# A three-helix minibinder at the tryptophan site of MutT

A tryptophan on one of the target's β-strands is the most distinctive residue of this site, offering a broad aromatic face on a surface rich in charged side chains. The target is MutT, a bacterial 8-oxo-dGTP pyrophosphatase of the NUDIX family, and the binder is a 71-residue protein with three helices. All structures and effects on binding described here come from computational prediction, and none from experiment.

Target sequence: MAKDPTRTEQAERRQVAALPWRHGAGGVEILLVTSRETRRWVTPKGGRMSGKTDAEAAAQEALEEAGIEGVVSDKPIGTFRYLKVLKRRASRWCVVSLYGLEVTAEHGDWQERDERERVWVSREEAASRVDEPDLKALIASFDP

Starting binder: EDYEETEEEAEVQLELHAMATPGQQRAAIKHVRRFVRYYRRQGDREGYEYSKKLLRRAQRVVREQKRRAAQ

The predicted pose of the binder on its target:
């Protein structure tokens, strides 16, 4: 019998994400964006980047997807998992390392402006709007 | 009598079961339902049929996990 190929060949896809935050009048606020295909609320996220640390890649995704810059943490807040639905038959789980990013600048025009909405909300509202339970927990307990 | 499931379909079902908590699997079902609606709106029949099939399997995994948890 062949060995179980799903356990051997199921290297989880690694992604990186930024959790953009700021001090607001009512406490910590979080920036979310909509996903391109299904328009669900997510953190800016994408693949790891050659030549960058994972923190740097997360900051780059925040710039491209949400039009923001800031100070990204060196270490992740934690990880979350989601099922990446692919058009072909091979959907797979992704493990996403989440990095806090204190926003210092917001651009009025950015690479994906026409494809995504962005919104500042309270920490509690952000946890409510995202789908993944582990991401909800990371956001809810986030204390910069 | 024997189910003629493709090897790829069996691997997707195993991934849903082996690598996720029930909560993560319910979130995955929500994602898949969003893609069913997306592909339908786009007129992408291949994507629509694929995502419906994935949805049925993901729902089956969740039901089986609930049954096992209830003993």
């Amino acid at each position: 019998m062949a060995k179980d190929p799903t356990r051997t060949e199921q290297a989880e896809r690694r992604q990186v994400a930024a959790l953009p935050w700021r001090h607001g009048a009512g406490g910590v606020e979080i920036l979310l964006v909509t996903s391109r295909e299904t328009r669900r609320w997510v953190t800016p996220k994408g693949g790891r980047m050659s030549g960058k640390t994972d923190a740097e890649a997360a900051a780059q995704e925040a710039l491209e997807e949400a039009g923001i810059e800031g100070v990204v943490s060196d270490k992740p807040i934690g990880t979350f998992r989601y099922l990446k639905v692919l058009k072909r038959r091979a959907s797979r789980w992704c493990v996403v390392s989440l990095y806090g990013l204190e926003v210092t600048a917001e651009h009025g025009d950015w690479q994906e402006r026409d494809e995504r909405e962005r919104v500042w909300v309270s920490r509690e509202e952000a946890a409510s709007r995202v789908d993944e339970p582990d991401l909800k927990a990371l956001i809810a307990s986030f204390d910069p | 009598e024997d189910y003629e499931e493709t090897e790829e379909e069996a691997e997707v079902q195993l991934e849903l079961h082996a690598m996720a908590t029930p909560g993560q699997q319910r979130a995955a079902i929500k994602h898949v339902r969003r893609f069913v609606r997306y592909y339908r709106r786009q007129g992408d029949r291949e994507g629509y049929e694929y995502s419906k099939k994935l949805l049925r399997r993901a729902q089956r995994v969740v039901r089986e996990q609930k049954r096992r948890a209830a003993q």

In the starting model, the binder's Leu16, Ala20, Gln24 and Ala28 gather around that tryptophan, the target's Trp93. Helix 2 of the binder continues past the target's Asp131, Arg40, Thr38 and Glu37. Helix 3 and the loop before it meet the target's stretch from Val85 to Ser91. Each step mutates the best design so far and is judged against it.

## Helix 2 and its neighbouring loops

The first step combines E8Y, Q24Y and F35M, and the variant ranks far worse. In the starting design, the binder's Glu8 lies against the target's Arg89, its Gln24 touches Trp93 and hydrogen-bonds to Asp134, and its Phe35 covers Glu37, Thr38 and Val85. The variant cannot be placed reliably on the target, so its new contacts are unknown. Lost charge, added bulk and a missing ring are all possible causes, and this step cannot separate them.

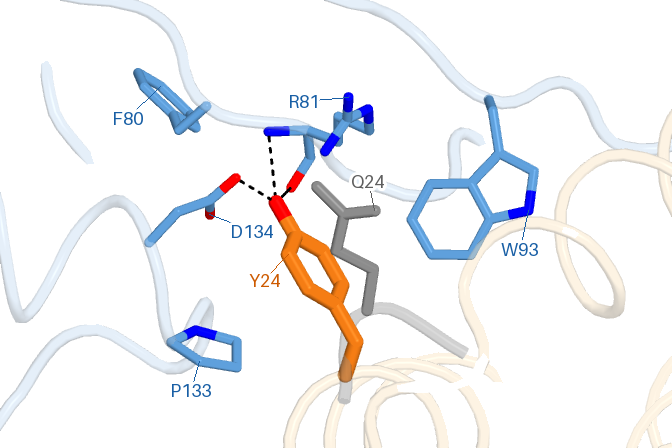
The Q24Y mutation near the target's Arg81, Trp93, Pro133 and Asp134, with the old side chain in gray, the new one in orange and target residues in blue. Each close-up shows one of several predicted models, with close polar atoms joined by dashes; the text counts only contacts that most of the models share.

F35H, made alone in helix 2, ranks worse. Histidine keeps the phenylalanine's contacts with the target's Thr38 and Val85 but not the one with Glu37. Elsewhere, the binder's Gln24 leaves Trp93, and its Tyr50 loses a hydrogen bond to the target's Ser91. A smaller, more polar ring probably covers this partly nonpolar patch less well.

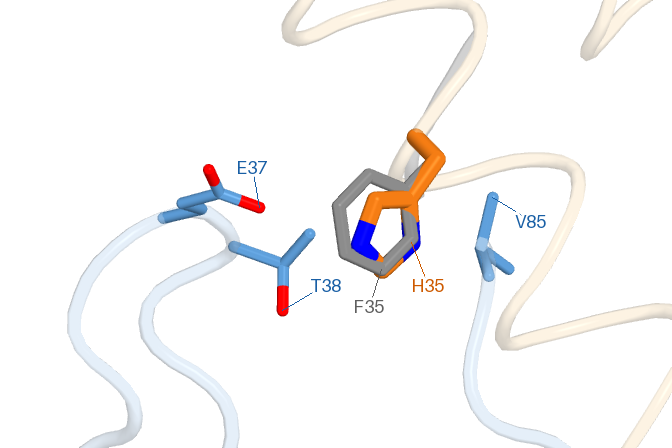
F35H beside the target's Glu37, Thr38 and Val85.

With D44Q, in the loop between helices 2 and 3, the design ranks far worse. The binder's Asp44 forms a salt bridge with the target's Lys87, which neutral glutamine cannot reproduce, and the variant has no dependable binding mode. The lost charge may be responsible, although aspartate also often helps to shape a turn.

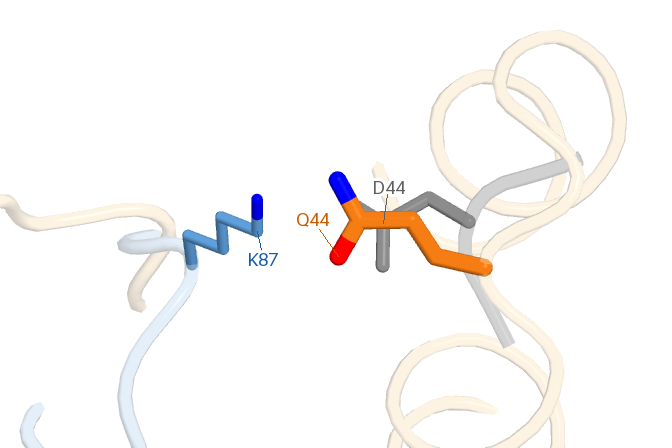
D44Q near the target's Lys87, with the variant laid onto the earlier design's pose.

The combination of E8K, H31F and L54S also ranks far worse. It reverses the charge facing the target's Arg89, removes the binder's hydrogen bond from His31 to the target's Arg40, and puts a small polar residue where the binder's Leu54 meets the target's Val85. Each change looks chemically unfavourable, but the position of the binder is now too uncertain to show which matters most.

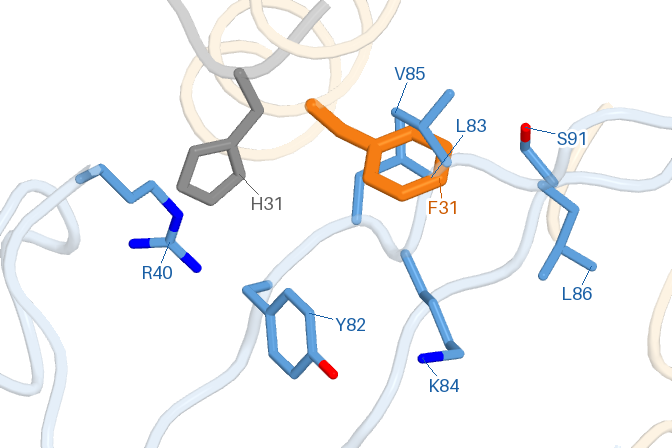
H31F among the target's Arg40, Leu83 and Val85, with the variant superposed on the earlier pose.

Y38R, further along helix 2, ranks far worse on its own. The binder's Tyr38 rests against the target's Glu37, so an arginine might be expected to form a salt bridge there. Instead, the prediction settles on no convincing complex. The tyrosine's flat, rigid ring may be worth more here than a complementary charge.

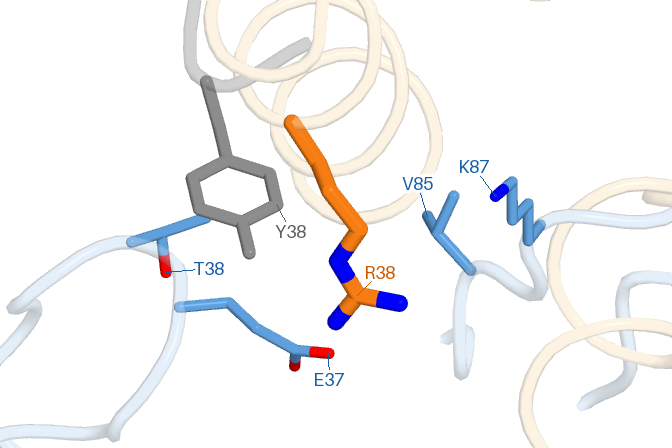
Y38R near the target's Glu37, Thr38, Val85 and Lys87, overlaid on the earlier pose.

Together, M19Q, H31N and E46A yield a variant that ranks far worse. Beforehand, the binder's Met19 only grazes the target's Arg81 and Trp93, its His31 touches and hydrogen-bonds to Arg40, and its Glu46, in helix 3, has no consistent partner. No trustworthy arrangement emerges for the variant, and the loss cannot be assigned to any one mutation.

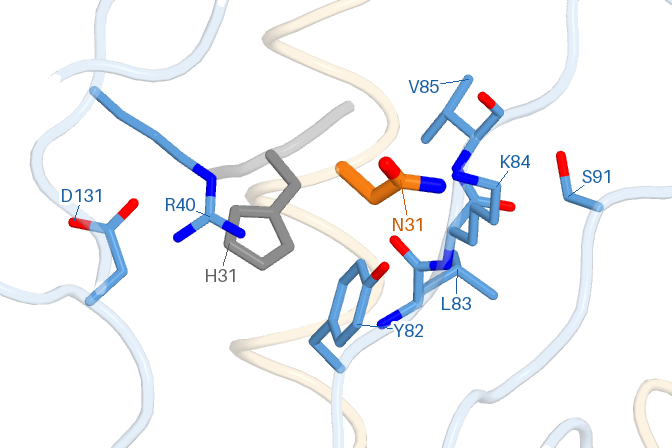
H31N near the target's Arg40, Leu83 and Asp131, with the variant placed on the earlier pose.

Y39F removes a single hydroxyl group from helix 2, and the design ranks worse. The binder's Tyr39 lies against the target's Lys87, whereas phenylalanine only brushes Val85. The binder's Tyr50 gains contact with the target's Ala90, but the Asp44 salt bridge to Lys87 disappears, as do the binder's contacts from Gln24 to Trp93 and from Leu54 to Val85. The hydroxyl may help to seat this end of the helix beside the target's polar surface.

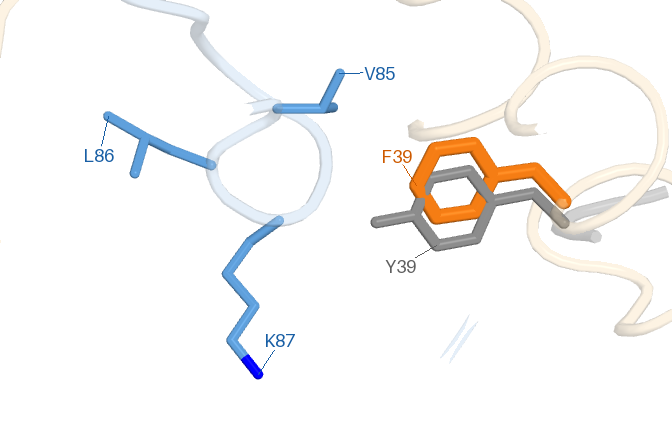
Y39F beside the target's Val85, Leu86 and Lys87.

## Helix 3 and the central interface

V62A, toward the far end of helix 3, ranks better and becomes the best design so far. Neither valine nor alanine makes a lasting contact with the target, yet the pose shifts and helix 1 engages the target's N-terminal helix. The binder's Glu15 gains a salt bridge with the target's Arg7, and its Leu16 reaches Thr8 and Ala11. The effect is presumably indirect: alanine favours helices more than valine does, and its smaller size may let the bundle settle differently.

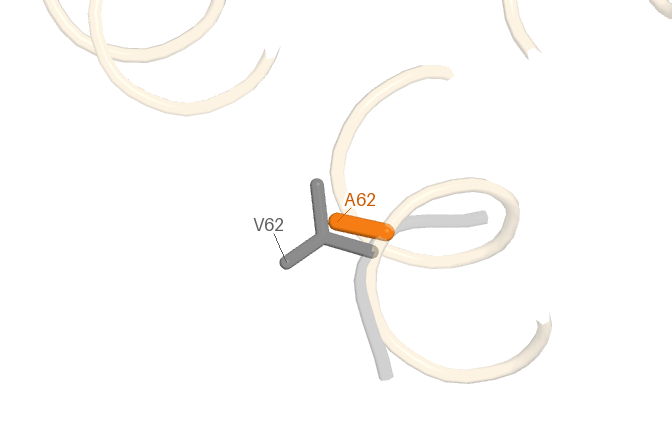
V62A, with no target residue close enough to be drawn.

Although it keeps the positive charge, R34K in helix 2 ranks far worse. The binder's Arg34 lies against the target's Thr38 and Arg40 and forms a salt bridge with Asp131. With lysine, the model finds no secure placement. Arginine's longer reach and flat guanidinium group probably allow it to pack and pair at once, which lysine does less readily.

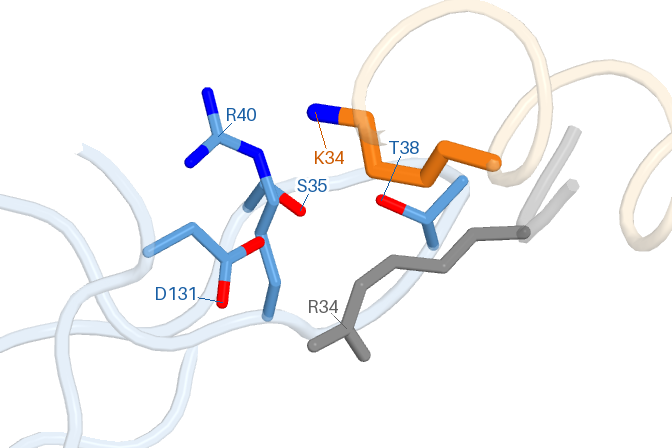
R34K among the target's Ser35, Thr38, Arg40 and Asp131, superposed on the earlier pose.

A28V ranks about the same and is not kept. At this helix 2 position, valine touches the target's Leu83 and Trp93 just as alanine does. The binder gains a contact from Gln24 to the target's Pro133 and a salt bridge from Glu46 to Arg89, while its Leu16 loses Ala11. This hydrophobic spot appears to accept a little more bulk without rewarding it.

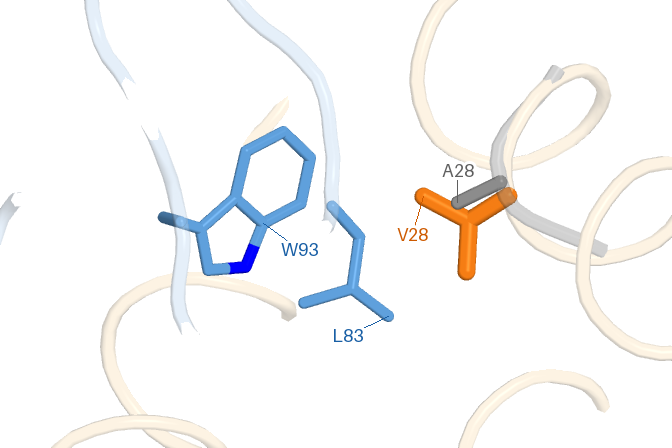
A28V against the target's Leu83 and Trp93.

## The N-terminal segment and the loop contacts

After Y3N, in the binder's N-terminal loop, the design ranks worse. Tyr3 rests on the target's Arg89 and Ala90, while asparagine holds no regular contact. The binder's His31 gains the target's Asp131, but its Leu16 loses Ala11. A large ring seems to help tether this end of the chain, and a short amide probably offers too little surface.

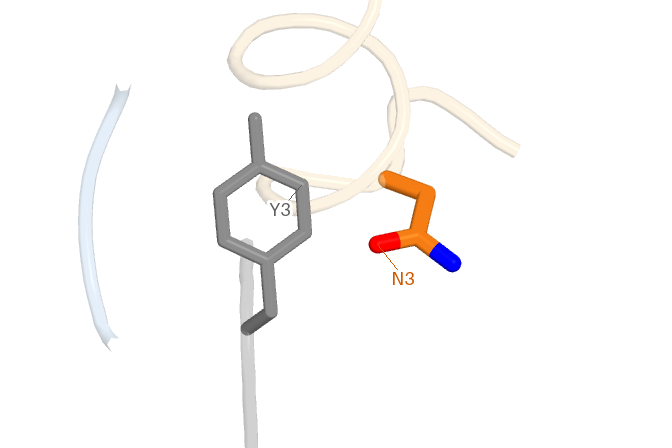
Y3N, with the old binder laid onto the new pose and no target residue near enough to be drawn.

M19Q, at the end of helix 1, ranks better and is carried forward. In the shifted pose the binder's Met19 lies against the target's Thr8. Glutamine touches that residue only lightly, and the binder's Glu46 gains a salt bridge with the target's Arg89. A polar side chain may suit the edge of the interface, but the contacts explain little, since the same salt bridge accompanied A28V without benefit. The earlier failure of M19Q in combination may therefore reflect its companion mutations or the different background.

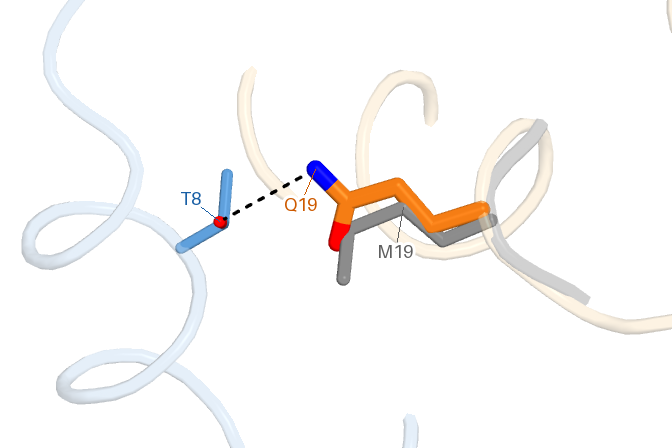
M19Q next to the target's Thr8.

Y38Q ranks far worse. It removes the binder's ring from the target's Glu37, and the complex is no longer predicted with any assurance. Neutral glutamine thus fares like positive arginine, which suggests that the shared loss of the aromatic ring matters more than the charge of its replacement.

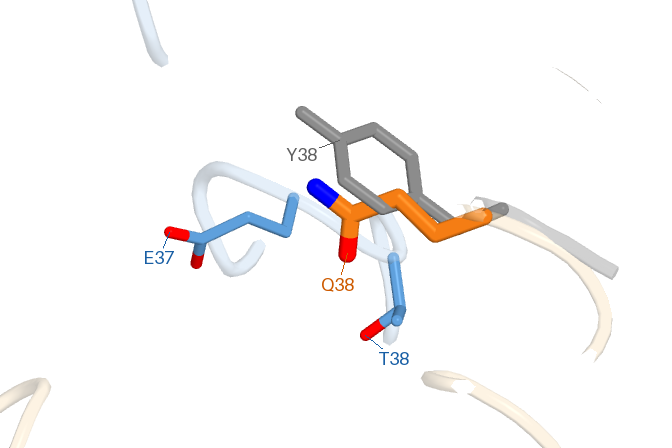
Y38Q near the target's Glu37 and Thr38, overlaid on the earlier pose.

A variant carrying D2Q, A27N and Y38M likewise ranks far worse. The binder's Asp2 touches the target's Lys87 and forms a salt bridge with Arg88, its Ala27 skims Asp131, Glu132 and Pro133, and its Tyr38 meets Glu37. The variant has no well-defined pose. Losing Tyr38 again fits the pattern, but the lost charge and the larger residue at position 27 could also contribute.

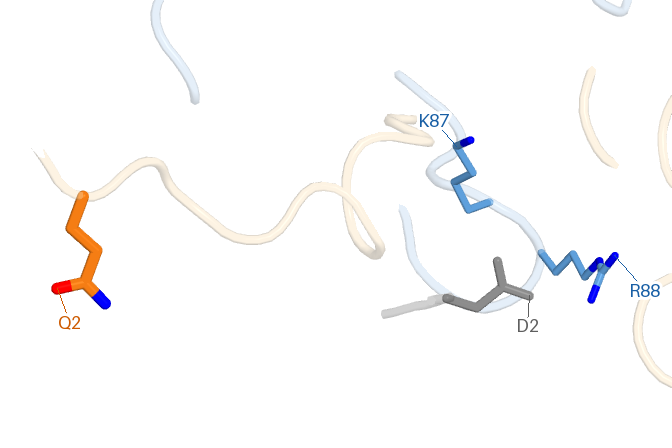
D2Q near the target's Lys87 and Arg88, with the variant placed on the earlier pose.

D44H, too, ranks far worse. In the best design so far, the binder's Asp44 pairs with the target's Arg88 instead of Lys87, and with histidine no credible docking remains. Both replacements tried here remove the negative charge and enlarge the side chain, so either the pairing or the shape of the loop could be what suffers.

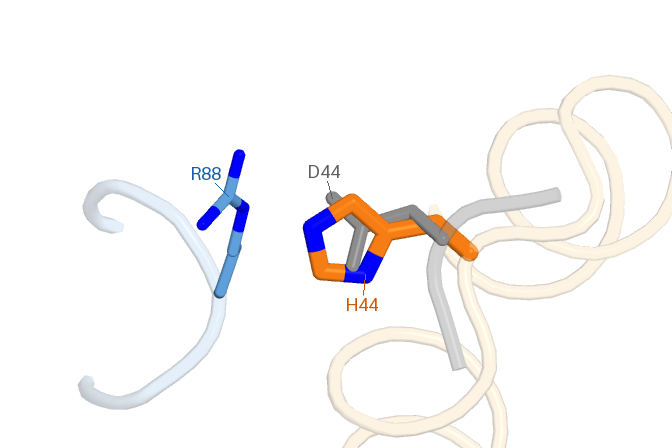
D44H near the target's Arg88, superposed on the earlier pose.

## Around Trp93 and its strand

With A20M, in the loop after helix 1, the design ranks better, and the mutation is kept. Alanine touches only the target's Trp93, whereas methionine also reaches Arg81. The binder's Gln24 gives up its contact with Trp93 and a hydrogen bond to Arg81. The long, flexible methionine appears to take over that space, covering the indole ring and the neighbouring arginine well enough to outweigh the loss.

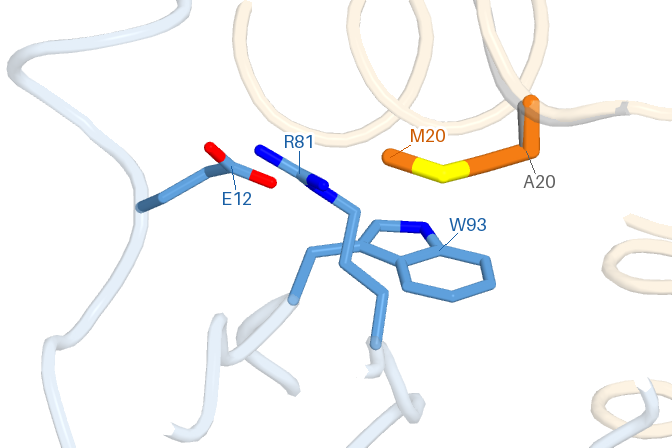
A20M among the target's Glu12, Arg81 and Trp93.

E1D, H17M and H31N together rank better, giving a new best design so far. At the binder's N-terminus, Asp1 brushes the target's Arg88, where glutamate had no stable partner. In helix 1, Met17 keeps the histidine's contact with Trp93 but not its hydrogen bond. In helix 2, Asn31 keeps the hydrogen bond to the target's Arg40 with less packing.

Other contacts rearrange as well. The binder's Glu5 gains a hydrogen bond to the backbone of the target's Ser91 and a salt bridge with Arg92, and its Gln13 gains a backbone hydrogen bond with Trp93. Meanwhile, the binder's Tyr39 and Asp44 both let go of the target's Arg88. A closer fit along the Trp93 strand may explain the gain, but no single mutation can be credited. The result does show that Asn31 is tolerated in this background and that the Asp44 salt bridge is not always required.

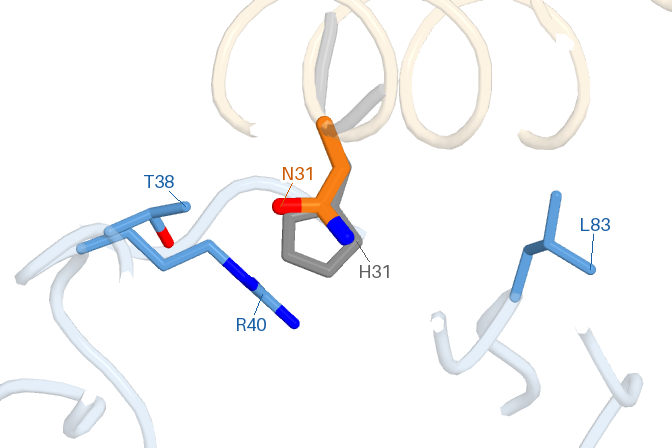
H31N beside the target's Thr38, Arg40 and Leu83.

L54K, in helix 3, ranks far worse. The binder's Leu54 sits loosely by the target's Leu83, Val85 and Ser91. Lysine adds a hydrogen bond to Ser91, but the strand contacts just gained by the binder's Glu5 and Gln13 are lost. A charge in these largely nonpolar surroundings probably disturbs the fit. That reading is compatible with the earlier L54S variant, although serine was never tried alone.

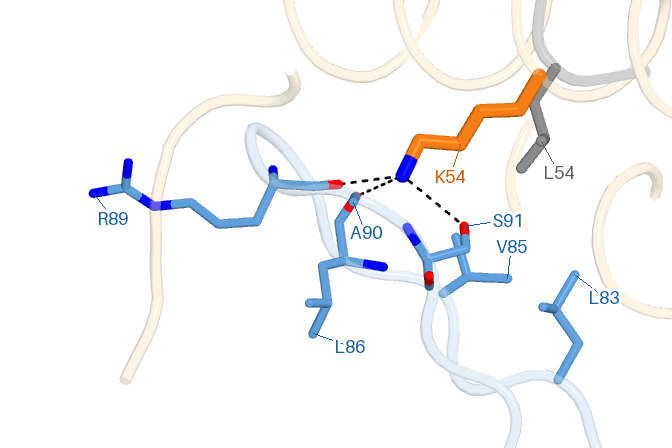
L54K near the target's Leu83, Val85, Leu86 and Ser91.

## The resulting interface

The best design overall carries E1D, H17M, M19Q, A20M, H31N and V62A. It ranks far better than the starting design, and its interface is predicted with confidence.

Final binder: DDYEETEEEAEVQLELMAQMTPGQQRAAIKNVRRFVRYYRRQGDREGYEYSKKLLRRAQRVAREQKRRAAQ

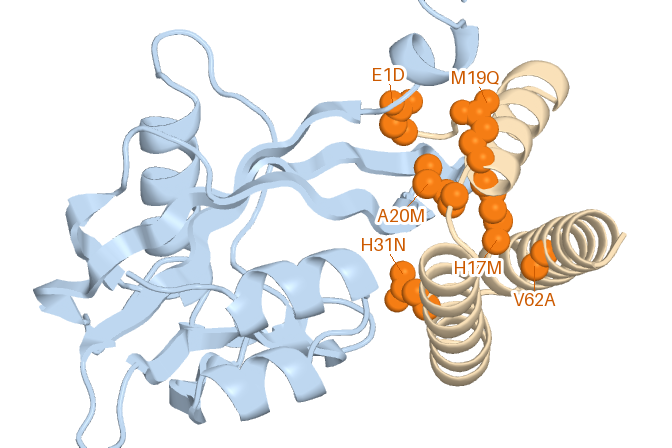
The whole final complex, with the target in pale blue, the binder in pale orange and side chains that differ from the start as orange spheres.

The predictions favour nonpolar cover for the target's Trp93, supplied by the binder's Leu16, Met17, Met20 and Ala28. Methionine improves on alanine at position 20, while alanine and valine serve about equally at 28. Along the same strand, the binder's Glu5 and Glu9 pair with the target's Arg92, its Gln13 and Tyr50 hydrogen-bond to the target's backbone, and its Tyr3 lies against Arg88 and Ala90. On the target's N-terminal helix, the binder's Glu15 pairs with Arg7 and its Gln19 hydrogen-bonds to Thr8. Alanine at position 62 seems to help that helix engage from a distance.

In helix 2, the models favour arginine at position 34 for the target's Asp131, phenylalanine at 35 over Thr38 and Val85, and tyrosine at 38 against Glu37. Both accepted residues at position 31, histidine and asparagine, hydrogen-bond to the target's Arg40. The binder's Tyr39, Asp44 and Leu54 are also preferred to the replacements tried, even though none is a firm contact in the final model.

The changes predicted to weaken binding include replacing the rings at positions 3, 35 and 38 with the polar side chains tried, removing the acid at 44 and introducing a positive charge at 54. Even the conservative R34K and Y39F are disfavoured, so a binder for this site appears to need the right side-chain shape as well as the right charge.